# Mutants of a minibinder against a DUF7674 domain-containing protein

The target was a DUF7674 domain-containing protein from Gammaproteobacteria.

Target sequence: MQLQEMYEEFRATFPEITRKADIVHIKLWGELDPSFAYSWFESLANAINHEMSKSSESAQYRPIFEYFRQKYLFENNDIKNCIDVAFVENLFWRVKAEHASPYWALMPDILKQLYIQFHGRSRC

Starting binder sequence: VDVPEMADAVRGKALSSYGGASSPEGQEFFREQLRLTDEAEADPDPAAGAQALREIMDELHRQHKRYRN

In silico complex, binder last:
């Protein structure tokens, strides 16, 4: 199963945001379980949304967006589906436009298109 | 763990992802997930209820593209 591999790889590659996503996830779901990776990548999006609202520096998230761009381009449909419906779909939820704008500007076009396909509009 | 909060999160996902489903299969999937969510929230064993809610949320994500619309 490649989805659990992406879960483990992401956590090893980006430990700082992973720690914050784990706090978000455990608060709602009570535990971490690699077999429920979809819910964790939604928690990741929510953790990043929190960081946006605190005016955290957007440039540090460019490698994370690049990671998901590469996975979307080159991985199987299960990986593409997770990035689409769990991560991108939930990004920017309840984030004011002024805080979202620097992050939207950094998003690769392929990820922007996923967002637009679901939400019917650009974030900014 | 707050089971009512989990159930609300699951219902919110189901509505946002499936509330506009146009196919009979998508509408039936949506109604079944809401029914299962109500059952999980009502479970007299909160640990069992919470586990069921995690499983429902995972299924909502997995099936989203299949029934999206």
């Amino acid at each position: 199963m490649q989805l659990q591999e992406m879960y483990e790889e992401f956590r090893a590659t980006f430990p700082e945001i992973t720690r914050k996503a784990d706090i978000v996830h455990i608060k709602l779901w009570g535990e971490l379980d690699p077999s429920f990776a979809y819910s964790w990548f939604e928690s990741l999006a929510n953790a990043i949304n929190h960081e946006m609202s605190k005016s955290s520096e957007s440039a540090q998230y460019r490698p994370i967006f690049e990671y998901f761009r590469q996975k979307y381009l080159f991985e199987n449909n299960d990986i593409k589906n997770c990035i689409d419906v769990a991560f991108v779909e939930n990004l920017f939820w309840r984030v004011k436009a002024e805080h979202a704008s620097p992050y939207w500007a950094l998003m690769p076009d392929i990820l922007k298109q996923l967002y637009i396909q679901f939400h019917g509009r650009s974030r900014c | 763990v707050d089971v009512p909060e989990m159930a609300d999160a699951v219902r919110g996902k189901a509505l946002s992802s499936y509330g506009g489903a146009s196919s009979p299969e998508g509408q039936e999937f949506f109604r079944e997930q809401l029914r299962l969510t109500d059952e999980a929230e009502a479970d007299p064993d909160p640990a069992a209820g919470a586990q069921a809610l995690r499983e429902i949320m995972d299924e909502l994500h997995r099936q989203h593209k299949r029934y999206r619309n």

All structures and outcomes below were computed, and none has been confirmed by experiment.

## The surface around target Val85 and Phe118

The first mutant changed binder lysine 13 to methionine and histidine 61 to phenylalanine. Lys13, in helix 1, had formed a salt bridge with target Glu42 and a hydrogen bond with Asn90. His61, in helix 3, had touched target Tyr38 and Ala86 and hydrogen-bonded to Glu42. The pair outperformed the start in silico and became the running best. Met13 made no lasting contact, whereas Phe61 lay against target Tyr38, Ser39, Glu42, Val85 and Ala86, with a backbone hydrogen bond to Asn81. Broader packing may have outweighed the lost polar bonds, but neither mutation was tested alone.

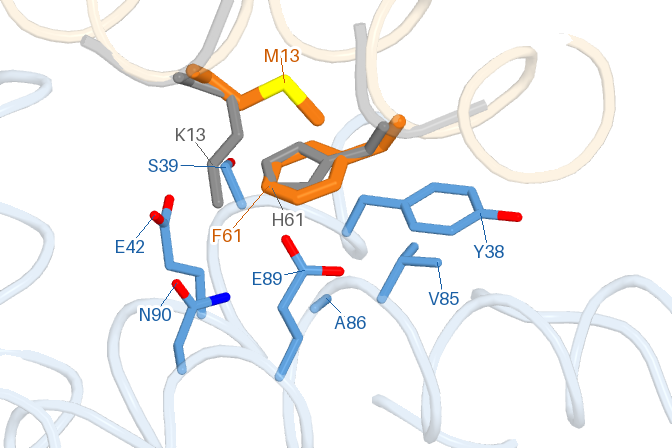
Binder lysine 13 to methionine and histidine 61 to phenylalanine, with old side chains gray, new ones orange and target residues, including Tyr38, Glu42, Val85 and Asn90, blue. In every panel, a dashed line is a polar contact in that particular model; the discussion ignores those that don't recur across predictions.

Next, binder glycine 20, a helix 1 residue with no stable target contact, was changed to methionine. This was predicted to boost binding and was carried forward. Met20 reached target Phe118, probably adding buried nonpolar surface. Target Glu89 also traded its hydrogen bond with binder His64 for a salt bridge with binder Arg68.

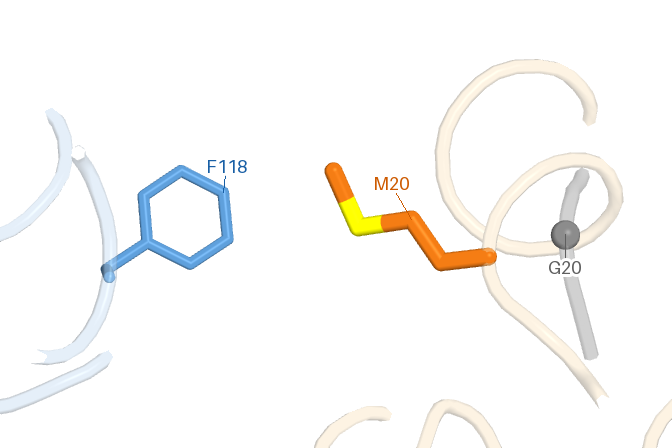
Binder glycine 20 to methionine, with target Phe118.

## Target Phe36, Tyr38 and their surroundings

Mutating binder glutamate 55 to aspartate shortened a helix 3 side chain that had rested on target Phe36. The mutant underperformed the running best by a wide margin in silico. Asp55 had no consistent partner, and binder Arg54 lost its packing against target Glu31, although binder Met57 gained contact with target Phe36. With the charge unchanged, reach was the likely issue.

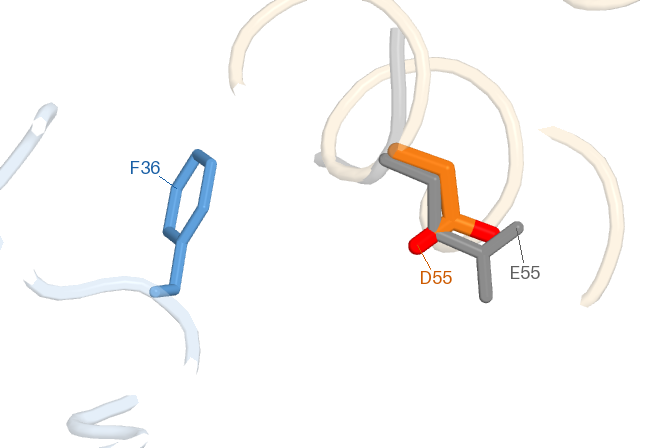
Binder glutamate 55 to aspartate, with target Phe36.

Binder arginine 62, which lay against target Tyr38, was changed to glycine. The mutation was predicted to diminish binding and was dropped. Gly62 only grazed target Tyr38 and Asn81. Losing the side chain probably uncovered the tyrosine ring, and glycine's flexibility may also have weakened helix 3.

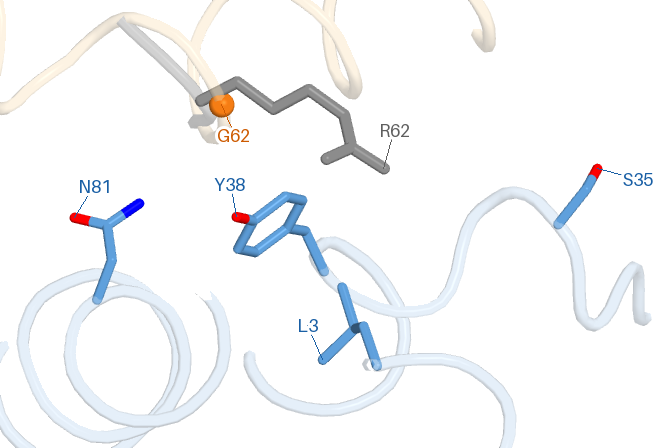
Binder arginine 62 to glycine, with target Leu3, Ser35, Tyr38 and Asn81.

A double mutant took binder methionine 6 to glutamine and phenylalanine 61 to isoleucine. Met6, in helix 1, had touched target Trp29, and Phe61 had covered the patch around target Tyr38 and Val85. This combination underperformed in silico. Ile61 kept the packing partners but lost the backbone bond to target Asn81, while Gln6 touched target Leu28 and Trp29 and hydrogen-bonded to the Leu28 backbone. Despite new bonds elsewhere, target Trp29 lost its contact with binder Val10 and its backbone bond with binder Arg54. That disturbance was a plausible cause, though the two mutations' effects could not be separated.

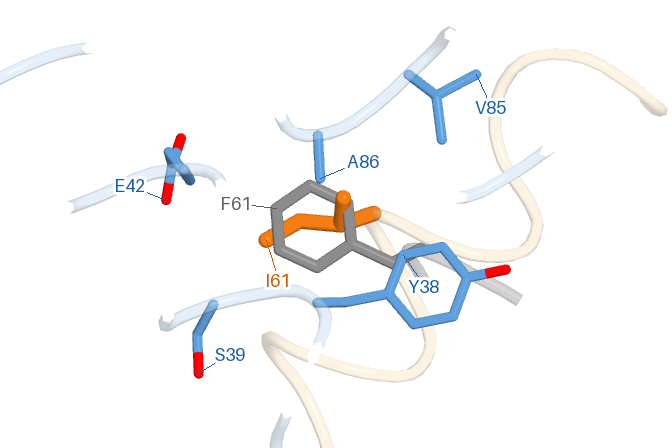
Binder phenylalanine 61 to isoleucine, with target Tyr38, Ser39, Glu42, Val85 and Ala86.

Changing binder aspartate 58 to glutamate lengthened a helix 3 residue that touched target Phe36. Predicted binding was essentially unchanged, and Asp58 stayed. Glu58 added packing with target Tyr38 and hydrogen bonds to the Ser39 side chain and the backbone of Ala37, Tyr38 and Ser39. The cost of ordering and desolvating the longer side chain may have offset these gains.

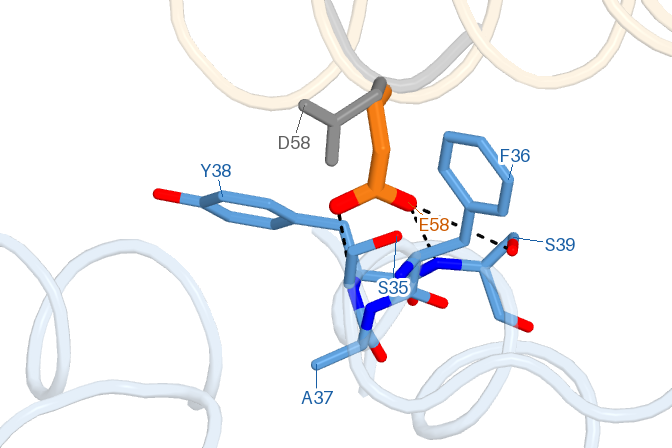
Binder aspartate 58 to glutamate, with target residues Ser35 through Ser39.

Binder glutamine 51, in helix 3, had only brushed target Glu31 and Phe36 before its mutation to phenylalanine. The mutant performed on a par with the running best in silico and was not kept. Phe51 settled against target Phe36, while binder Arg54 exchanged its bond to the target Trp29 backbone for bonds to His25, Glu31 and Ser39. Binder Val10 also left target Trp29, so gains and losses may have cancelled.

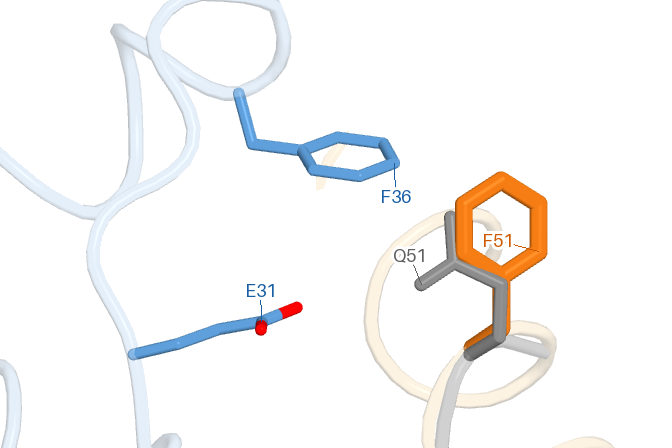
Binder glutamine 51 to phenylalanine, with target Glu31 and Phe36.

## Target Leu28, Trp29 and the adjoining face

Mutating binder glutamate 5 to glutamine removed a charge from helix 1, where it met target Leu28. No real change in binding was predicted, and Glu5 remained. Gln5 made the same contact, suggesting that the charge mattered little there.

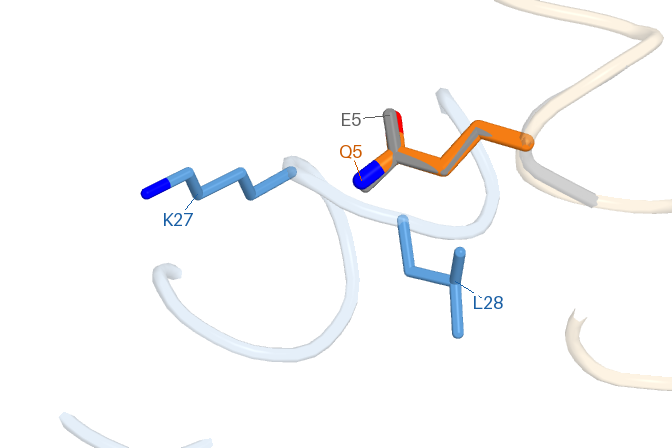
Binder glutamate 5 to glutamine, with target Lys27 and Leu28.

The next mutation was binder arginine 54 to histidine. From helix 3, Arg54 had lain against target Trp29, Glu31 and Phe36, hydrogen-bonding to the Trp29 backbone and forming a salt bridge with Glu31. The change was predicted to diminish binding sharply. His54 still touched both aromatic residues and bonded to target Ser39, but the original polar links were gone, as was the backbone bond between binder Phe61 and target Asn81. Shorter and mostly neutral, histidine probably could not replace arginine's extended positive charge.

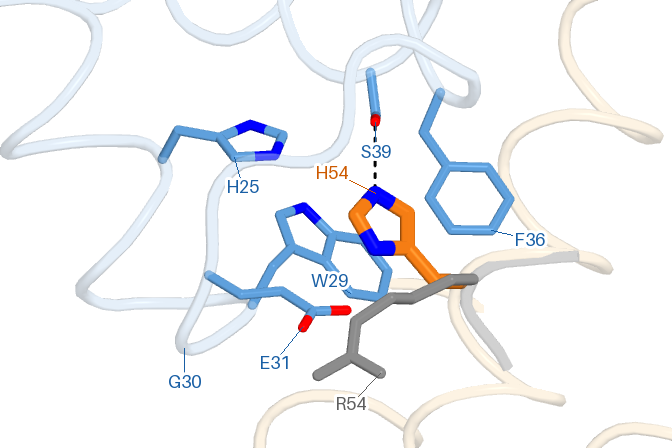
Binder arginine 54 to histidine, with target residues including Trp29, Glu31, Phe36 and Ser39.

Binder glutamate 5, in contact with target Leu28, was then changed to aspartate. This mutant roughly matched the running best in silico without replacing it. Asp5 scarcely reached the leucine, implying that this contact contributed little.

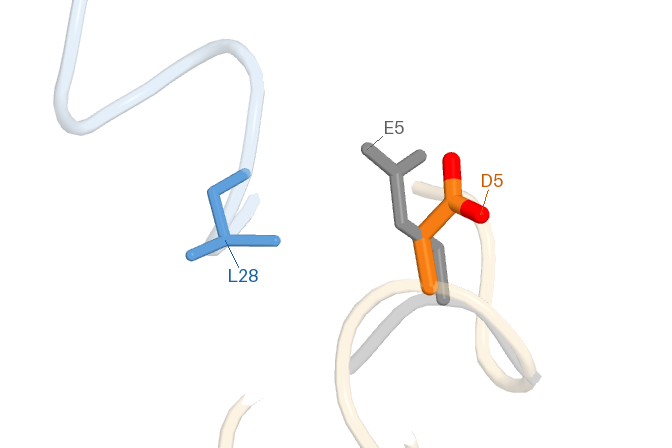
Binder glutamate 5 to aspartate, with target Leu28.

Changing binder phenylalanine 61 to threonine removed the ring that spanned target Tyr38, Ser39, Glu42, Val85 and Ala86. Predicted binding held about level, and Phe61 was retained. Thr61 touched only target Tyr38 and Ala86, but binder Asp58 gained hydrogen bonds to the backbone of target Tyr38 and Ser39. These may have compensated, and an aromatic ring did not appear essential here.

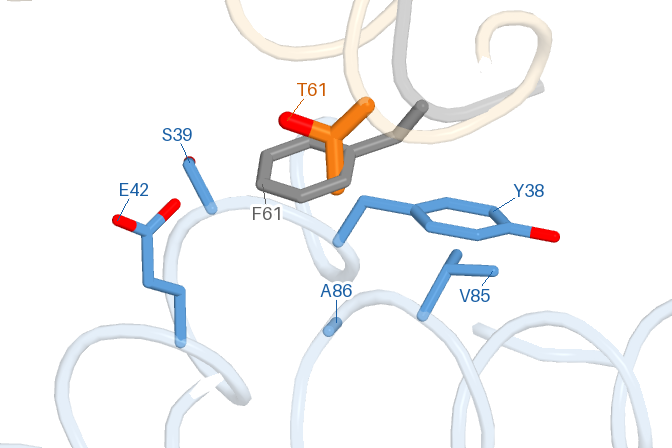
Binder phenylalanine 61 to threonine, with target Tyr38, Ser39, Glu42, Val85 and Ala86.

Binder alanine 9, which sat against target Leu28 from helix 1, was mutated to leucine. In silico, the mutant heavily underperformed the running best. Leu9 touched both target Leu28 and Trp29, so the contacts alone did not explain the loss. Crowding in a space suited to a methyl group was one possibility.

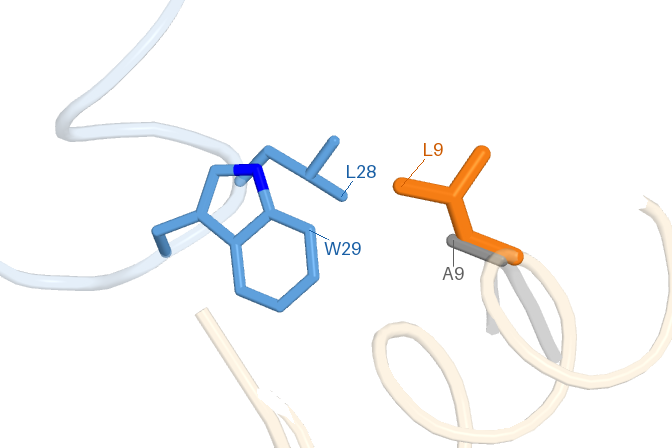
Binder alanine 9 to leucine, with target Leu28 and Trp29.

## Along binder helix 3

Another mutant combined binder aspartate 58 to glycine with phenylalanine 61 to tyrosine. Asp58 had touched target Phe36, and Phe61 the patch around target Tyr38 and Val85. Together they were predicted to diminish binding greatly. Gly58 had no persistent contact, Tyr61 hydrogen-bonded to target Glu42 but packed less broadly, and binder Arg62 lost target Tyr38. Glycine may have loosened the helix, though a cost from the added hydroxyl could not be excluded.

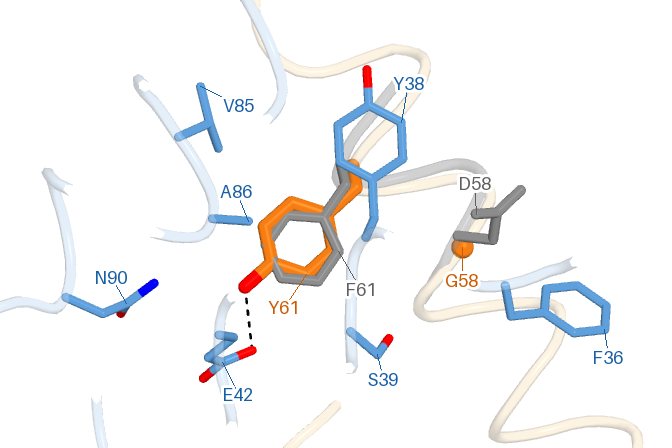
Binder aspartate 58 to glycine and phenylalanine 61 to tyrosine, with target residues including Phe36, Tyr38 and Glu42.

Binder methionine 57, a packing partner of target Trp29, was changed to leucine. The mutant underperformed in silico and was set aside. Leu57 kept that contact and added target Ser39, while binder Ala9 shifted from target Leu28 to Trp29. Branched leucine may have fitted the tryptophan less well than flexible methionine.

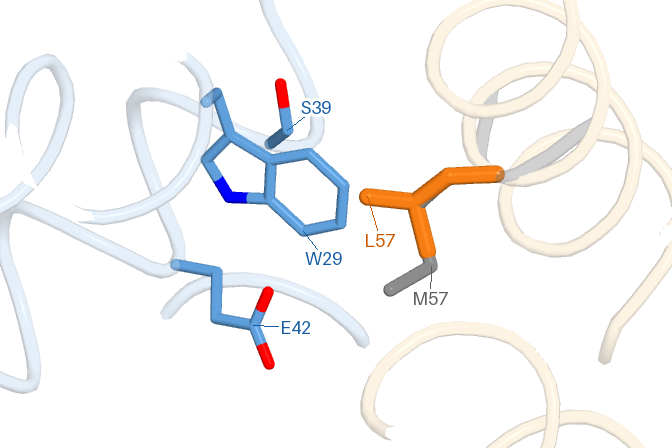
Binder methionine 57 to leucine, with target Trp29, Ser39 and Glu42.

Binder methionine 57 to valine was then paired with aspartate 58 to tyrosine, replacing residues that touched target Trp29 and Phe36, respectively. This pair markedly underperformed the running best in silico. Val57 contacted both target rings, and Tyr58 lay against target Tyr38. Valine's low helix propensity, the loss of the acid, or both could have been responsible.

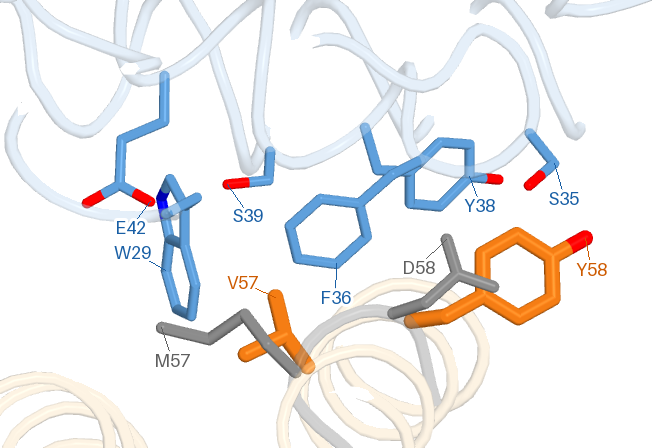
Binder methionine 57 to valine and aspartate 58 to tyrosine, with target residues including Trp29, Phe36 and Tyr38.

A single mutation took binder aspartate 58, beside target Phe36, to phenylalanine. It was predicted to diminish binding severely. Phe58 still touched target Phe36, but the binder shifted on the target. Binder Arg54 and Glu55 both lost that ring, and Arg54 also lost its bond to the target Trp29 backbone. The added bulk probably displaced these neighbors.

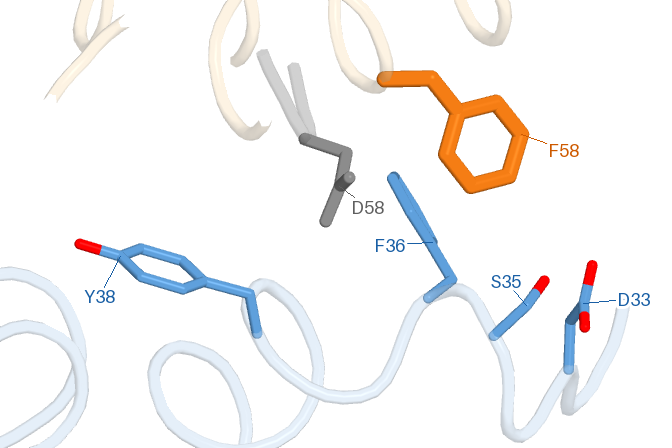
Binder aspartate 58 to phenylalanine, with target Asp33, Ser35, Phe36 and Tyr38.

Binder histidine 64, which in the running best rested on target Val85, was changed to methionine. The mutant outperformed the running best in silico and replaced it. Met64 had the same partner, so no new contact accounted for the gain. A flexible nonpolar side chain may have suited the valine better, since the histidine no longer bonded to target Glu89.

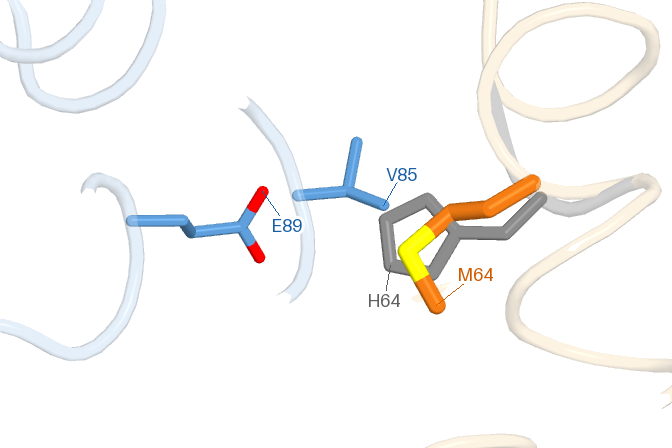
Binder histidine 64 to methionine, with target Val85 and Glu89.

## The whole interface

The best design overall carried lysine 13 to methionine, glycine 20 to methionine, histidine 61 to phenylalanine and histidine 64 to methionine. It far outperformed the start in silico, and its interface was modelled with confidence.

Final binder sequence: VDVPEMADAVRGMALSSYGMASSPEGQEFFREQLRLTDEAEADPDPAAGAQALREIMDELFRQMKRYRN

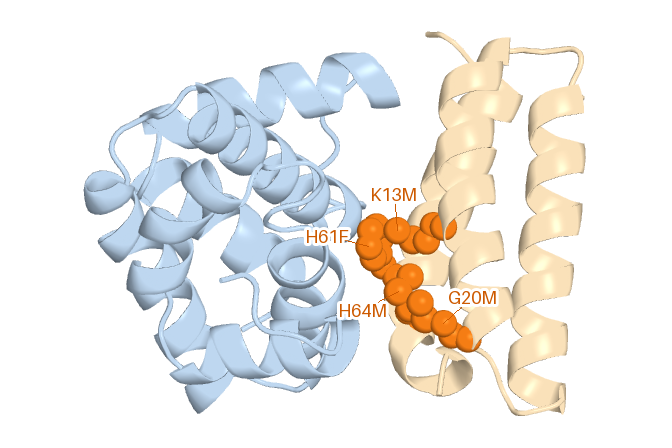
The final complex, with the target pale blue, the binder pale orange and side chains that differ from the start as orange spheres.

The predictions favored nonpolar side chains facing target Phe118 and Val85, supplied by methionines at binder positions 20 and 64. Binder Met13 and Phe61 were favored as a pair, although threonine served about as well at 61. Nearby, binder Lys65 and Arg68 formed salt bridges with target Asp84 and Glu89, but were never varied.

Around target Trp29, Glu31, Phe36 and Tyr38, the predictions favored a specific fit from the binder: a small residue at 9, arginine at 54 and 62, glutamate's reach at 55, methionine at 57 and either acid at 58. Binder positions 5 and 51 tolerated the substitutions tried. The predictions argued against bulk at 9, an aromatic ring at 58, branching at 57 and shorter side chains at 54, 55 or 62, and extra contacts alone did not reliably raise predicted binding.